User: The target is riboflavin synthase from Gammaproteobacteria.

Target sequence: MKKIGIVDTAYSRVDMATVILNQFESQQRADCQPIELVRTTVPGHKELAVGALKLMEEQQCDVCIVLGWVGTKDSDHTSAHEAALAIAMAKVKVSRHILECFVFESHHDESELVEISKNRAKAHLNSALLLASDKEGYAVPSSIGDREGEPNAPVLECSQ

Starting minibinder: SELRIVRAFLRDDDVELELFRSRGGRSRRDRVRKRGGKLDIRIERYAPDGTLLAVIKEFYDLSGFDDDSIDRAFRILDRAIRRF

Modelled complex:
């Protein structure tokens, strides 16, 4: 059974992990292969890489999603940068995908944060599902419109 | 309609408590406040025909909180059950 890990922090203002769980539960059907989702919460950004590695080692997750909420302080941005470096090293060490879903409060209006967070979380779920089903041949067709840190662009179809 | 089977365990040292969603709380039998522990939640989803759709595992470390861990564990479990 394919296994996807989800690692978040204790201080996120939007519960992106629950958004992922809800989206997955709404789309999983009896004709799909069963998938295991494993969620854990770590104290802060600097522990996200360790959280992901533990899920890969202890729960045999094939792919992990790490969810970060970055406040507006300079120390929050520094912490997010340190986390990203640790995650990059973890990916190379285990030769597996660790997808980063970071939302920066300073980049958006307050009124947009919920919708942006939901869209990014769902997009990362879709990427994780693709990666878990084809680790060797992950090839995102250009028509999918996958963009890091943004909602996926709609598929452009000839019959539009 | 889908079936969900939910199991939850709060563990420390030599103690394991299975938690049940109940008014009046089976898990409130211990009058001594519990601190810390690890909460493991497992949710299995089945299609109406009995086909397994998904397994969801959630792990929480309750160390470092001042409130009663059993009460905190039930709040987390209730949130997990009510996601839909």
């Amino acid at each position: 059974m394919k296994k996807i890990g989800i690692v978040d922090t204790a201080y996120s203002r939007v519960d992106m992990a629950t958004v992922i769980l809800n989206q997955f539960e709404s789309q999983q059907r009896a004709d799909c292969q069963p998938i295991e989702l494993v969620r854990t919460t770590v104290p802060g950004h600097k522990e996200l890489a360790v959280g992901a590695l533990k899920l890969m080692e202890e729960q045999q997750c094939d792919v992990c999603i790490v969810l970060g909420w970055v406040g507006t302080k300079d120390s929050d941005h520094t912490s997010a940068h340190e986390a990203a470096l640790a995650i990059a090293m973890a990916k190379v060490k285990v030769s597996r995908h660790i997808l980063e879903c970071f939302v920066f409060e300073s980049h958006h209006d307050e009124s947009e944060l919920v919708e942006i967070s939901k869209n990014r979380a769902k997009a990362h779920l879709n990427s994780a599902l693709l990666l878990a089903s084809d680790k060797e041949g992950y090839a995102v067709p250009s028509s999918i419109g996958d963009r890091e840190g943004e909602p996926n662009a709609p598929v452009l179809e000839c019959s539009q | 309609s889908e079936l969900r089977i939910v199991r939850a365990f709060l563990r420390d040292d030599d103690v394991e408590l299975e938690l049940f969603r109940s008014r009046g709380g089976r898990s409130r039998r211990d009058r001594v406040r519990k601190r810390g522990g690890k909460l493991d939640i497992r949710i299995e989803r089945y299609a109406p025909d009995g086909t397994l759709l998904a397994v969801i595992k959630e792990f929480y470390d309750l160390s470092g909180f001042d409130d009663d861990s059993i009460d905190r564990a039930f709040r987390i479990l209730d949130r997990a059950i009510r996601r839909f």

All structures and outcomes here are computed predictions, not assay results.

The first variant mutates binder lysine 57 to glycine. Lys57 forms a salt bridge with target Glu36, packs against Val38, and hydrogen-bonds to Gln59 and the backbone of Leu37 and Arg39. Is binding diminished?

Model: Yes, predicted binding is greatly diminished, and no reliable complex emerges. Glycine removes the side chain and probably loosens the binder strand that pairs with the target. The starting design remains the current lead.

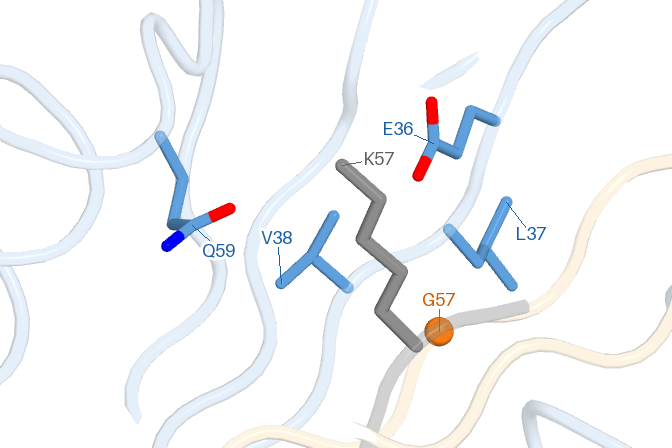
Lysine 57 to glycine near target Glu36, Val38 and Gln59, with the old side chain gray, the new orange and target residues blue. Throughout, dashed lines are the polar contacts of just the one model drawn; the discussion ignores those that don't recur across predictions.

User: Binder Gly64, in a loop, has no steady target contact. Is binding lost with glycine 64 to isoleucine?

Model: No, the prediction shows a gain. Ile64 packs against target Thr41, Val42 and Pro43, and binder Phe59 and Tyr60 add contacts nearby. The hydrophobic side chain likely covers unused surface. This becomes the current lead.

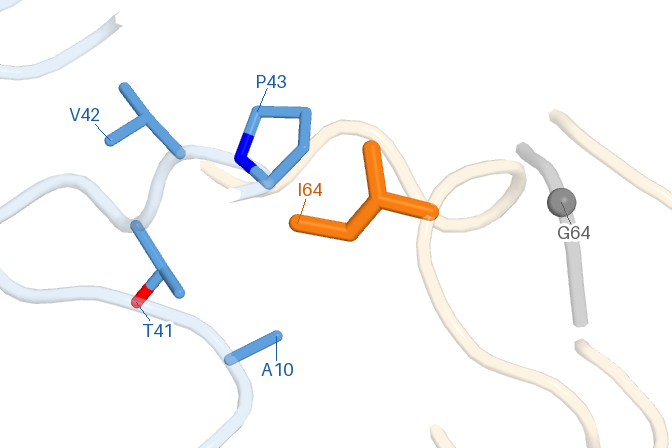
Glycine 64 to isoleucine near target Thr41, Val42 and Pro43, with the old binder laid onto the new pose.

User: Judge lysine 57 to glutamine with phenylalanine 59 to arginine. Lys57 pairs with target Glu36, and Phe59 rests on target Val38 and Gln59. Does binding drop?

Model: Yes, predicted binding drops sharply. Both positions keep backbone bonds to target Arg39, but the salt bridge from 57 and the aromatic packing vanish. Strand pairing alone seems insufficient, though either mutation could be responsible.

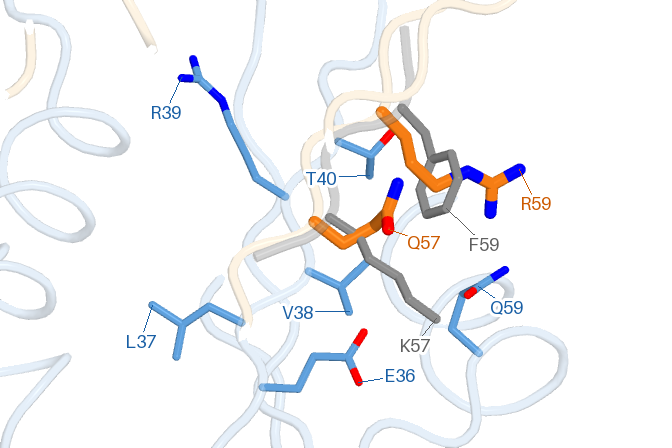
Lysine 57 to glutamine and phenylalanine 59 to arginine near target Glu36, Val38 and Gln59.

User: Binder Arg79 pairs with target Asp15 but lies near the like-charged Arg39. Is binding preserved, improved or reduced following arginine 79 to glutamate with lysine 57 to phenylalanine, again replacing the partner of target Glu36?

Model: Greatly reduced in the prediction, with no dependable pose. Losing Lys57 may suffice, though Glu79 could also repel target Asp15.

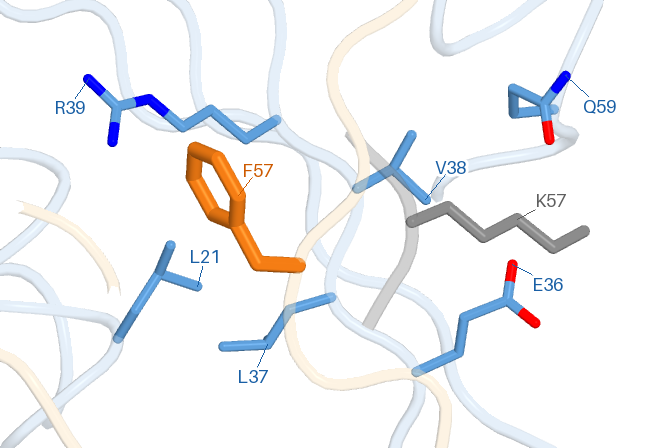
Lysine 57 to phenylalanine near target Glu36, Val38 and Gln59, laid onto the earlier pose.

User: Binder Ile56 packs against target Glu25. Is binding enhanced by isoleucine 56 to alanine?

Model: No, modelled binding is diminished. Ala56 makes no steady contact, the binder shifts, and its Arg4 and Arg45 lose target Glu25. Isoleucine's bulk probably seats the strand against the target helix.

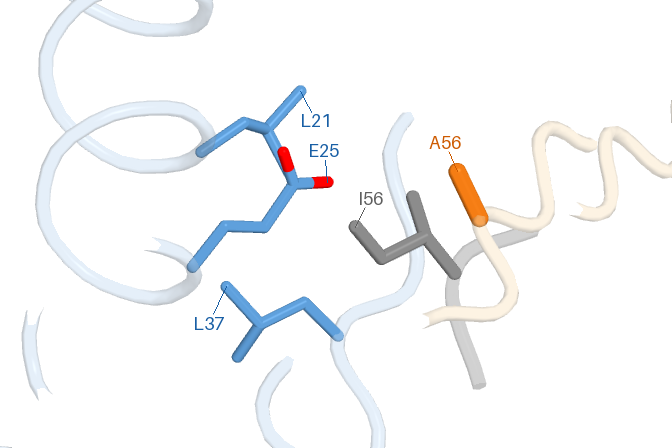
Isoleucine 56 to alanine near target Leu21, Glu25 and Leu37.

User: Binder Arg79 pairs with target Asp15, while Arg83 pairs with target Glu25 and packs against Leu21 and Asn22. Is binding diminished by arginine 79 to phenylalanine with arginine 83 to isoleucine?

Model: Yes, it is predicted to weaken. Both new residues touch target Thr18, and Ile83 also meets Asn22, but this packing apparently cannot replace the salt bridges. The individual effects are unresolved.

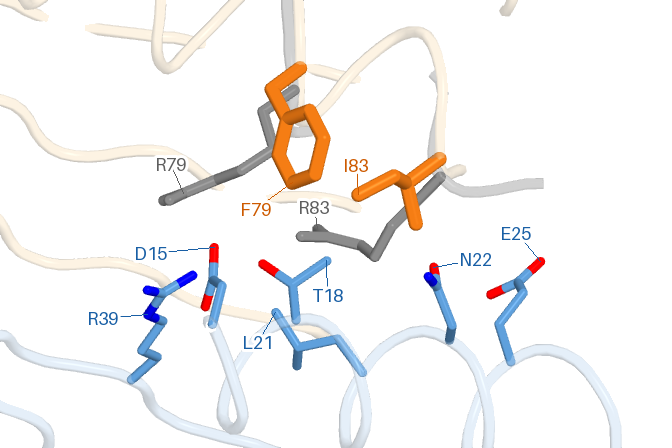
Arginine 79 to phenylalanine and arginine 83 to isoleucine near target Asp15, Thr18, Asn22 and Glu25.

User: Binder Arg4 pairs with target Glu25, and Ile64 covers target Thr41, Val42 and Pro43. Is binding lost with arginine 4 to methionine plus isoleucine 64 to serine?

Model: Yes, predicted binding declines steeply, leaving no credible pose. Small, polar serine presumably surrenders the loop's packing, and methionine cannot form a salt bridge. Both may contribute.

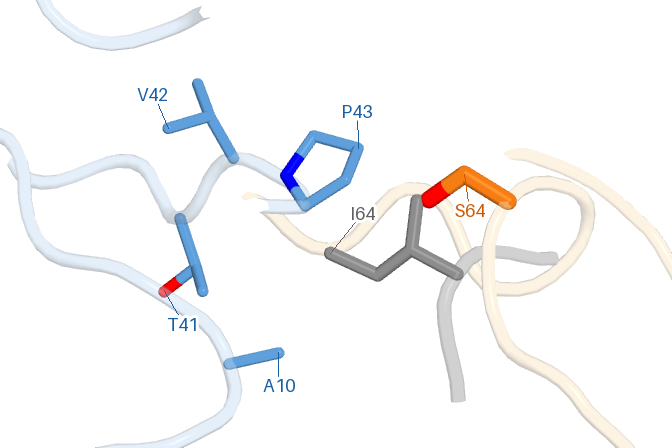
Isoleucine 64 to serine near target Thr41, Val42 and Pro43, laid onto the earlier pose.

User: Judge valine 55 to lysine with arginine 79 to alanine. Binder Val55 touches target Met1 and Glu36 and bonds to the backbone of Ile35 and Leu37; Arg79 pairs with target Asp15. Does binding drop?

Model: No, it holds about steady in the prediction. Lys55 keeps the packing and the Leu37 bond, while Ala79 makes no steady contact. The Asp15 salt bridge looks dispensable, perhaps because repulsion from target Arg39 offsets it. The current lead stays.

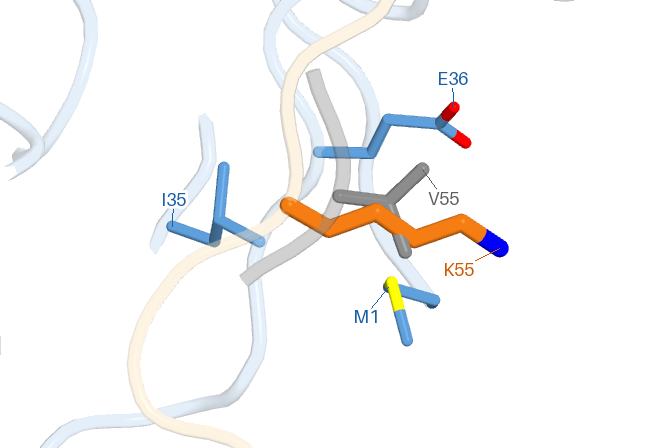
Valine 55 to lysine near target Met1, Ile35 and Glu36.

User: Binder Arg45 packs against target Glu25 and bonds to its backbone. Is binding preserved, improved or reduced following arginine 45 to glutamine with valine 55 to lysine, beside target Met1 and Glu36?

Model: Improved, as modelled, and both mutations enter the current lead. Gln45 only grazes target Glu25, but binder Arg26 and Arg28 now engage it as Arg4 lets go. The shorter glutamine may make room for them, although neither mutation is isolated. Lys57 loses its salt bridge to target Glu36, so that pairing seems optional.

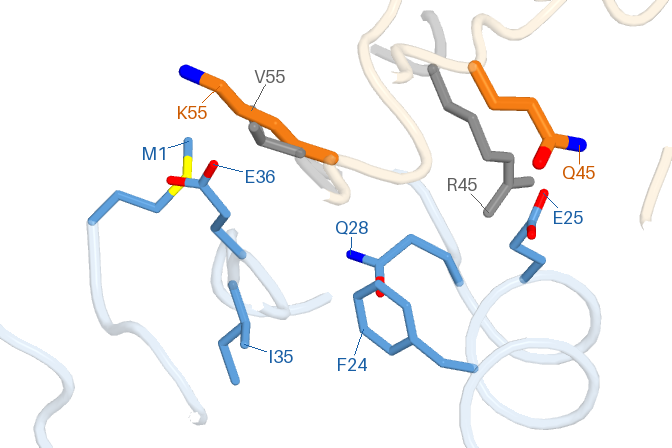
Arginine 45 to glutamine and valine 55 to lysine near target Met1, Glu25 and Glu36.

User: Binder Leu19 has no steady target contact, and Arg79 sits between target Asp15 and Arg39. Is binding enhanced by leucine 19 to isoleucine with arginine 79 to serine?

Model: Yes, predicted binding is enhanced, making this the current lead. Ile19 still makes no steady contact, and Ser79 just brushes target Thr18. Relieved repulsion from target Arg39 may help, but alanine at 79 brought no gain in its pairing, so the contacts leave this largely unexplained.

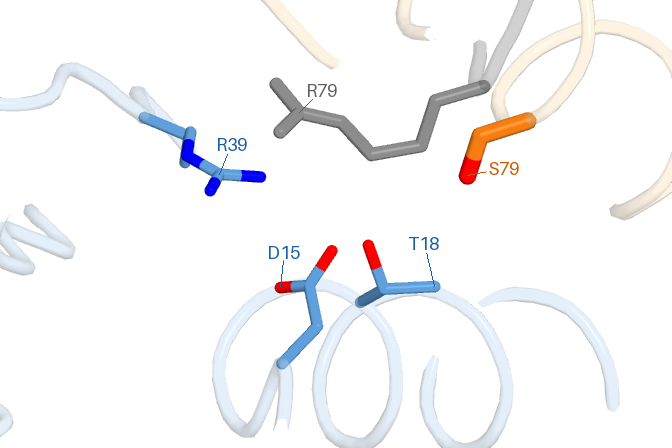
Arginine 79 to serine near target Asp15, Thr18 and Arg39.

User: In the current lead, Gln45 hydrogen-bonds to target Glu25, and Phe65 packs against target Ala10 and Thr41. Is binding diminished by glutamine 45 to arginine with phenylalanine 65 to glutamate?

Model: Yes, markedly so in the prediction. Arg45 bonds to the backbone of target Glu25 and Gln28, while binder Arg28 loses its salt bridge and Glu65 makes no steady contact. Crowding around Glu25 and lost aromatic packing are both plausible causes.

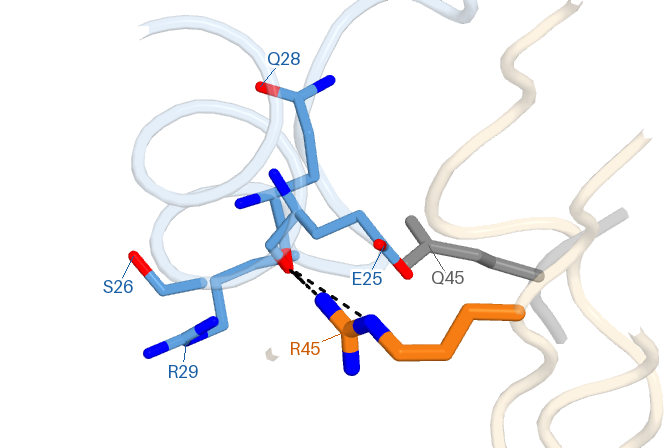
Glutamine 45 to arginine near target Glu25 and Gln28.

User: Binder Leu53 touches target Ala30, and Arg83 lies along target Leu21, Asn22 and Glu25. Is binding lost with leucine 53 to tyrosine plus arginine 83 to lysine?

Model: Yes, computed binding declines heavily. Tyr53 spreads over target Gln28, Arg29 and Ala30. Lys83 keeps the Glu25 salt bridge but loses the packing, and binder Gln45 releases Glu25. Charge alone may be inadequate at 83, or tyrosine may disturb the fit.

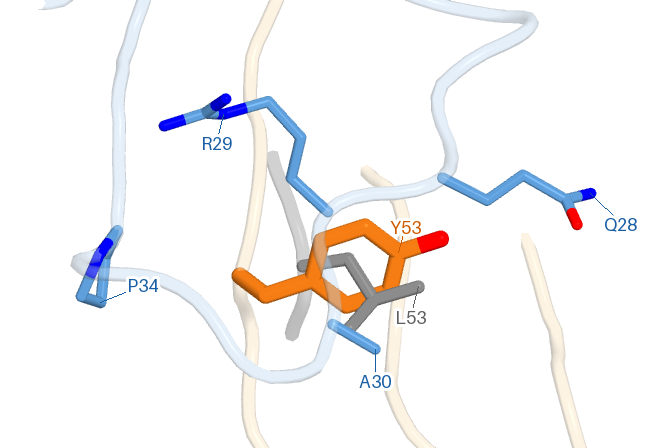
Leucine 53 to tyrosine near target Gln28, Arg29 and Ala30.

User: Judge lysine 57 to leucine. Binder Lys57 now packs against target Val38 and bonds to Gln59 and the backbone of Leu37 and Arg39. Does binding drop?

Model: Yes, predicted binding plunges, and no convincing complex forms. Leucine cannot reach and hydrogen-bond to target Gln59, suggesting that hydrophobic bulk is not enough here.

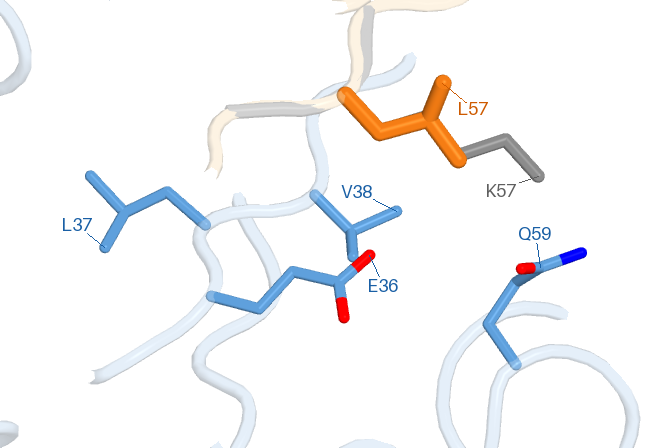
Lysine 57 to leucine near target Glu36, Val38 and Gln59.

User: Binder Arg28 pairs with target Glu25, and Leu53 touches target Ala30. Is binding preserved, improved or reduced following arginine 28 to tyrosine with leucine 53 to glutamate?

Model: Strongly reduced, as modelled. Tyr28 offers target Glu25 only a hydrogen bond, and binder Gln45 loses its hold there. Glu53 keeps target Ala30 and bonds to the Gln28 backbone. Weaker charge pairing at Glu25 probably contributes.

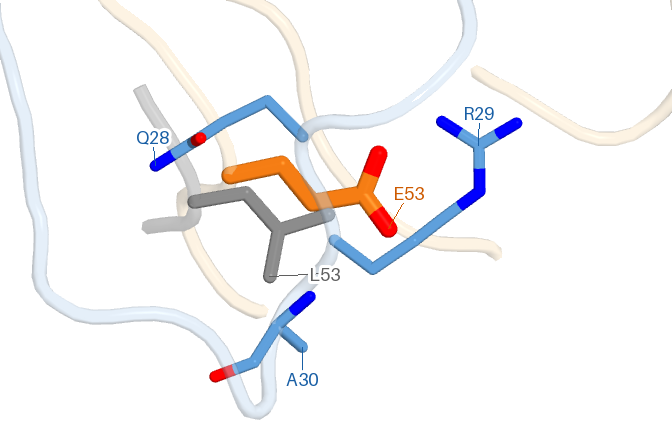
Leucine 53 to glutamate near target Gln28, Arg29 and Ala30.

User: Is binding enhanced by lysine 57 to arginine, at the binder position touching target Val38, Gln59 and the strand backbone?

Model: No, predicted binding is essentially unaltered. Arg57 reproduces those contacts, suggesting that the site suits a long, positive hydrogen-bond donor. The current lead keeps lysine.

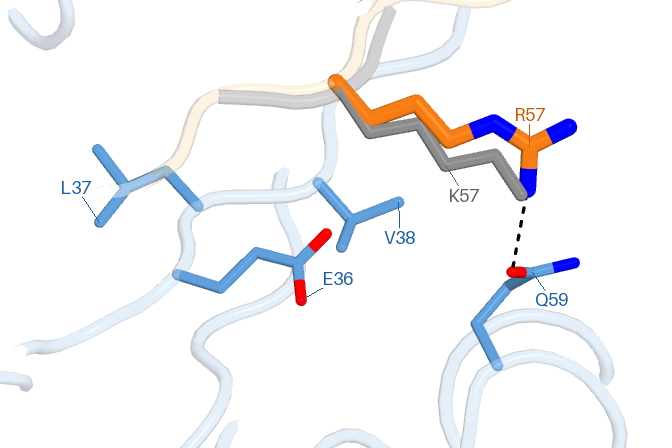
Lysine 57 to arginine near target Glu36, Val38 and Gln59.

User: Is binding diminished by arginine 28 to tyrosine alone, replacing the binder residue that pairs with target Glu25?

Model: Yes, it is diminished in the prediction. A hydrogen bond replaces the salt bridge, and binder Ile64 and Phe65 lose some packing. The charge likely matters, and the larger decline alongside Glu53 suggests that mutation adds its own cost.

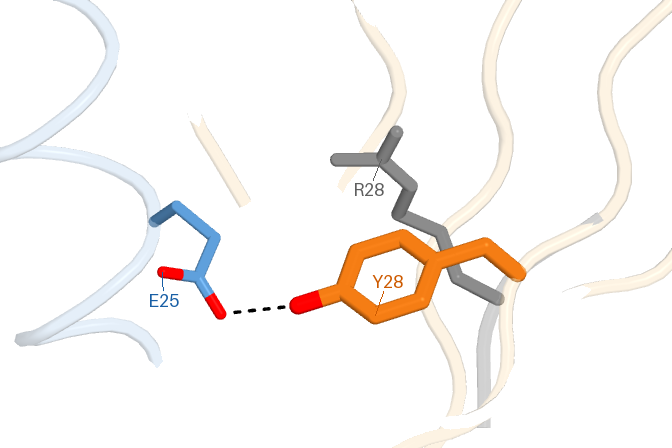
Arginine 28 to tyrosine near target Glu25.

User: Which design is best overall?

Model: The one carrying Ile19, Gln45, Lys55, Ile64 and Ser79. It is predicted to bind far better than the start, with a confidently modelled interface.

Final sequence: SELRIVRAFLRDDDVELEIFRSRGGRSRRDRVRKRGGKLDIRIEQYAPDGTLLAKIKEFYDLSIFDDDSIDRAFRILDSAIRRF

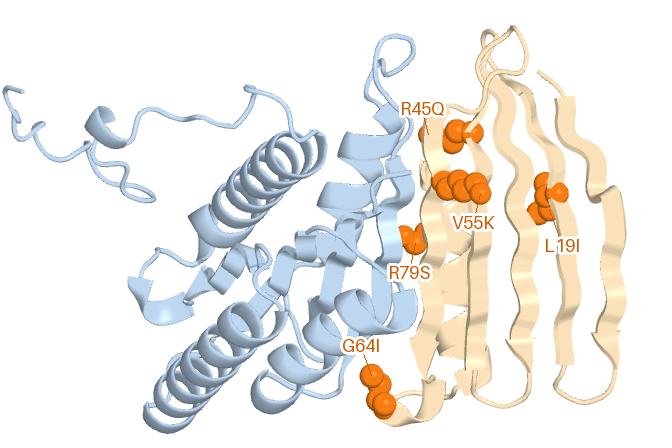
The final complex, with the target pale blue, the binder pale orange and side chains that differ from the start as orange spheres.

User: What does this target want from a binder?

Model: The predictions favor a strand, binder positions 55 to 59, paired with the target backbone from Ile35 to Thr40. It needs a bulky hydrophobic residue at 56 against the target helix, and lysine or arginine at 57 reaching target Gln59. Ile64 extends the interface over target Thr41, Val42 and Pro43. Target Glu25 is best served by binder Arg28, with support from Gln45 and Arg83.

Evidence from paired mutations also favors keeping binder Leu53, Phe59 and Phe65, while 55 accepts lysine and 79 can be small. Avoid uncharged residues at 57, alanine at 56, tyrosine at 28, and probably charges in place of the packing phenylalanines.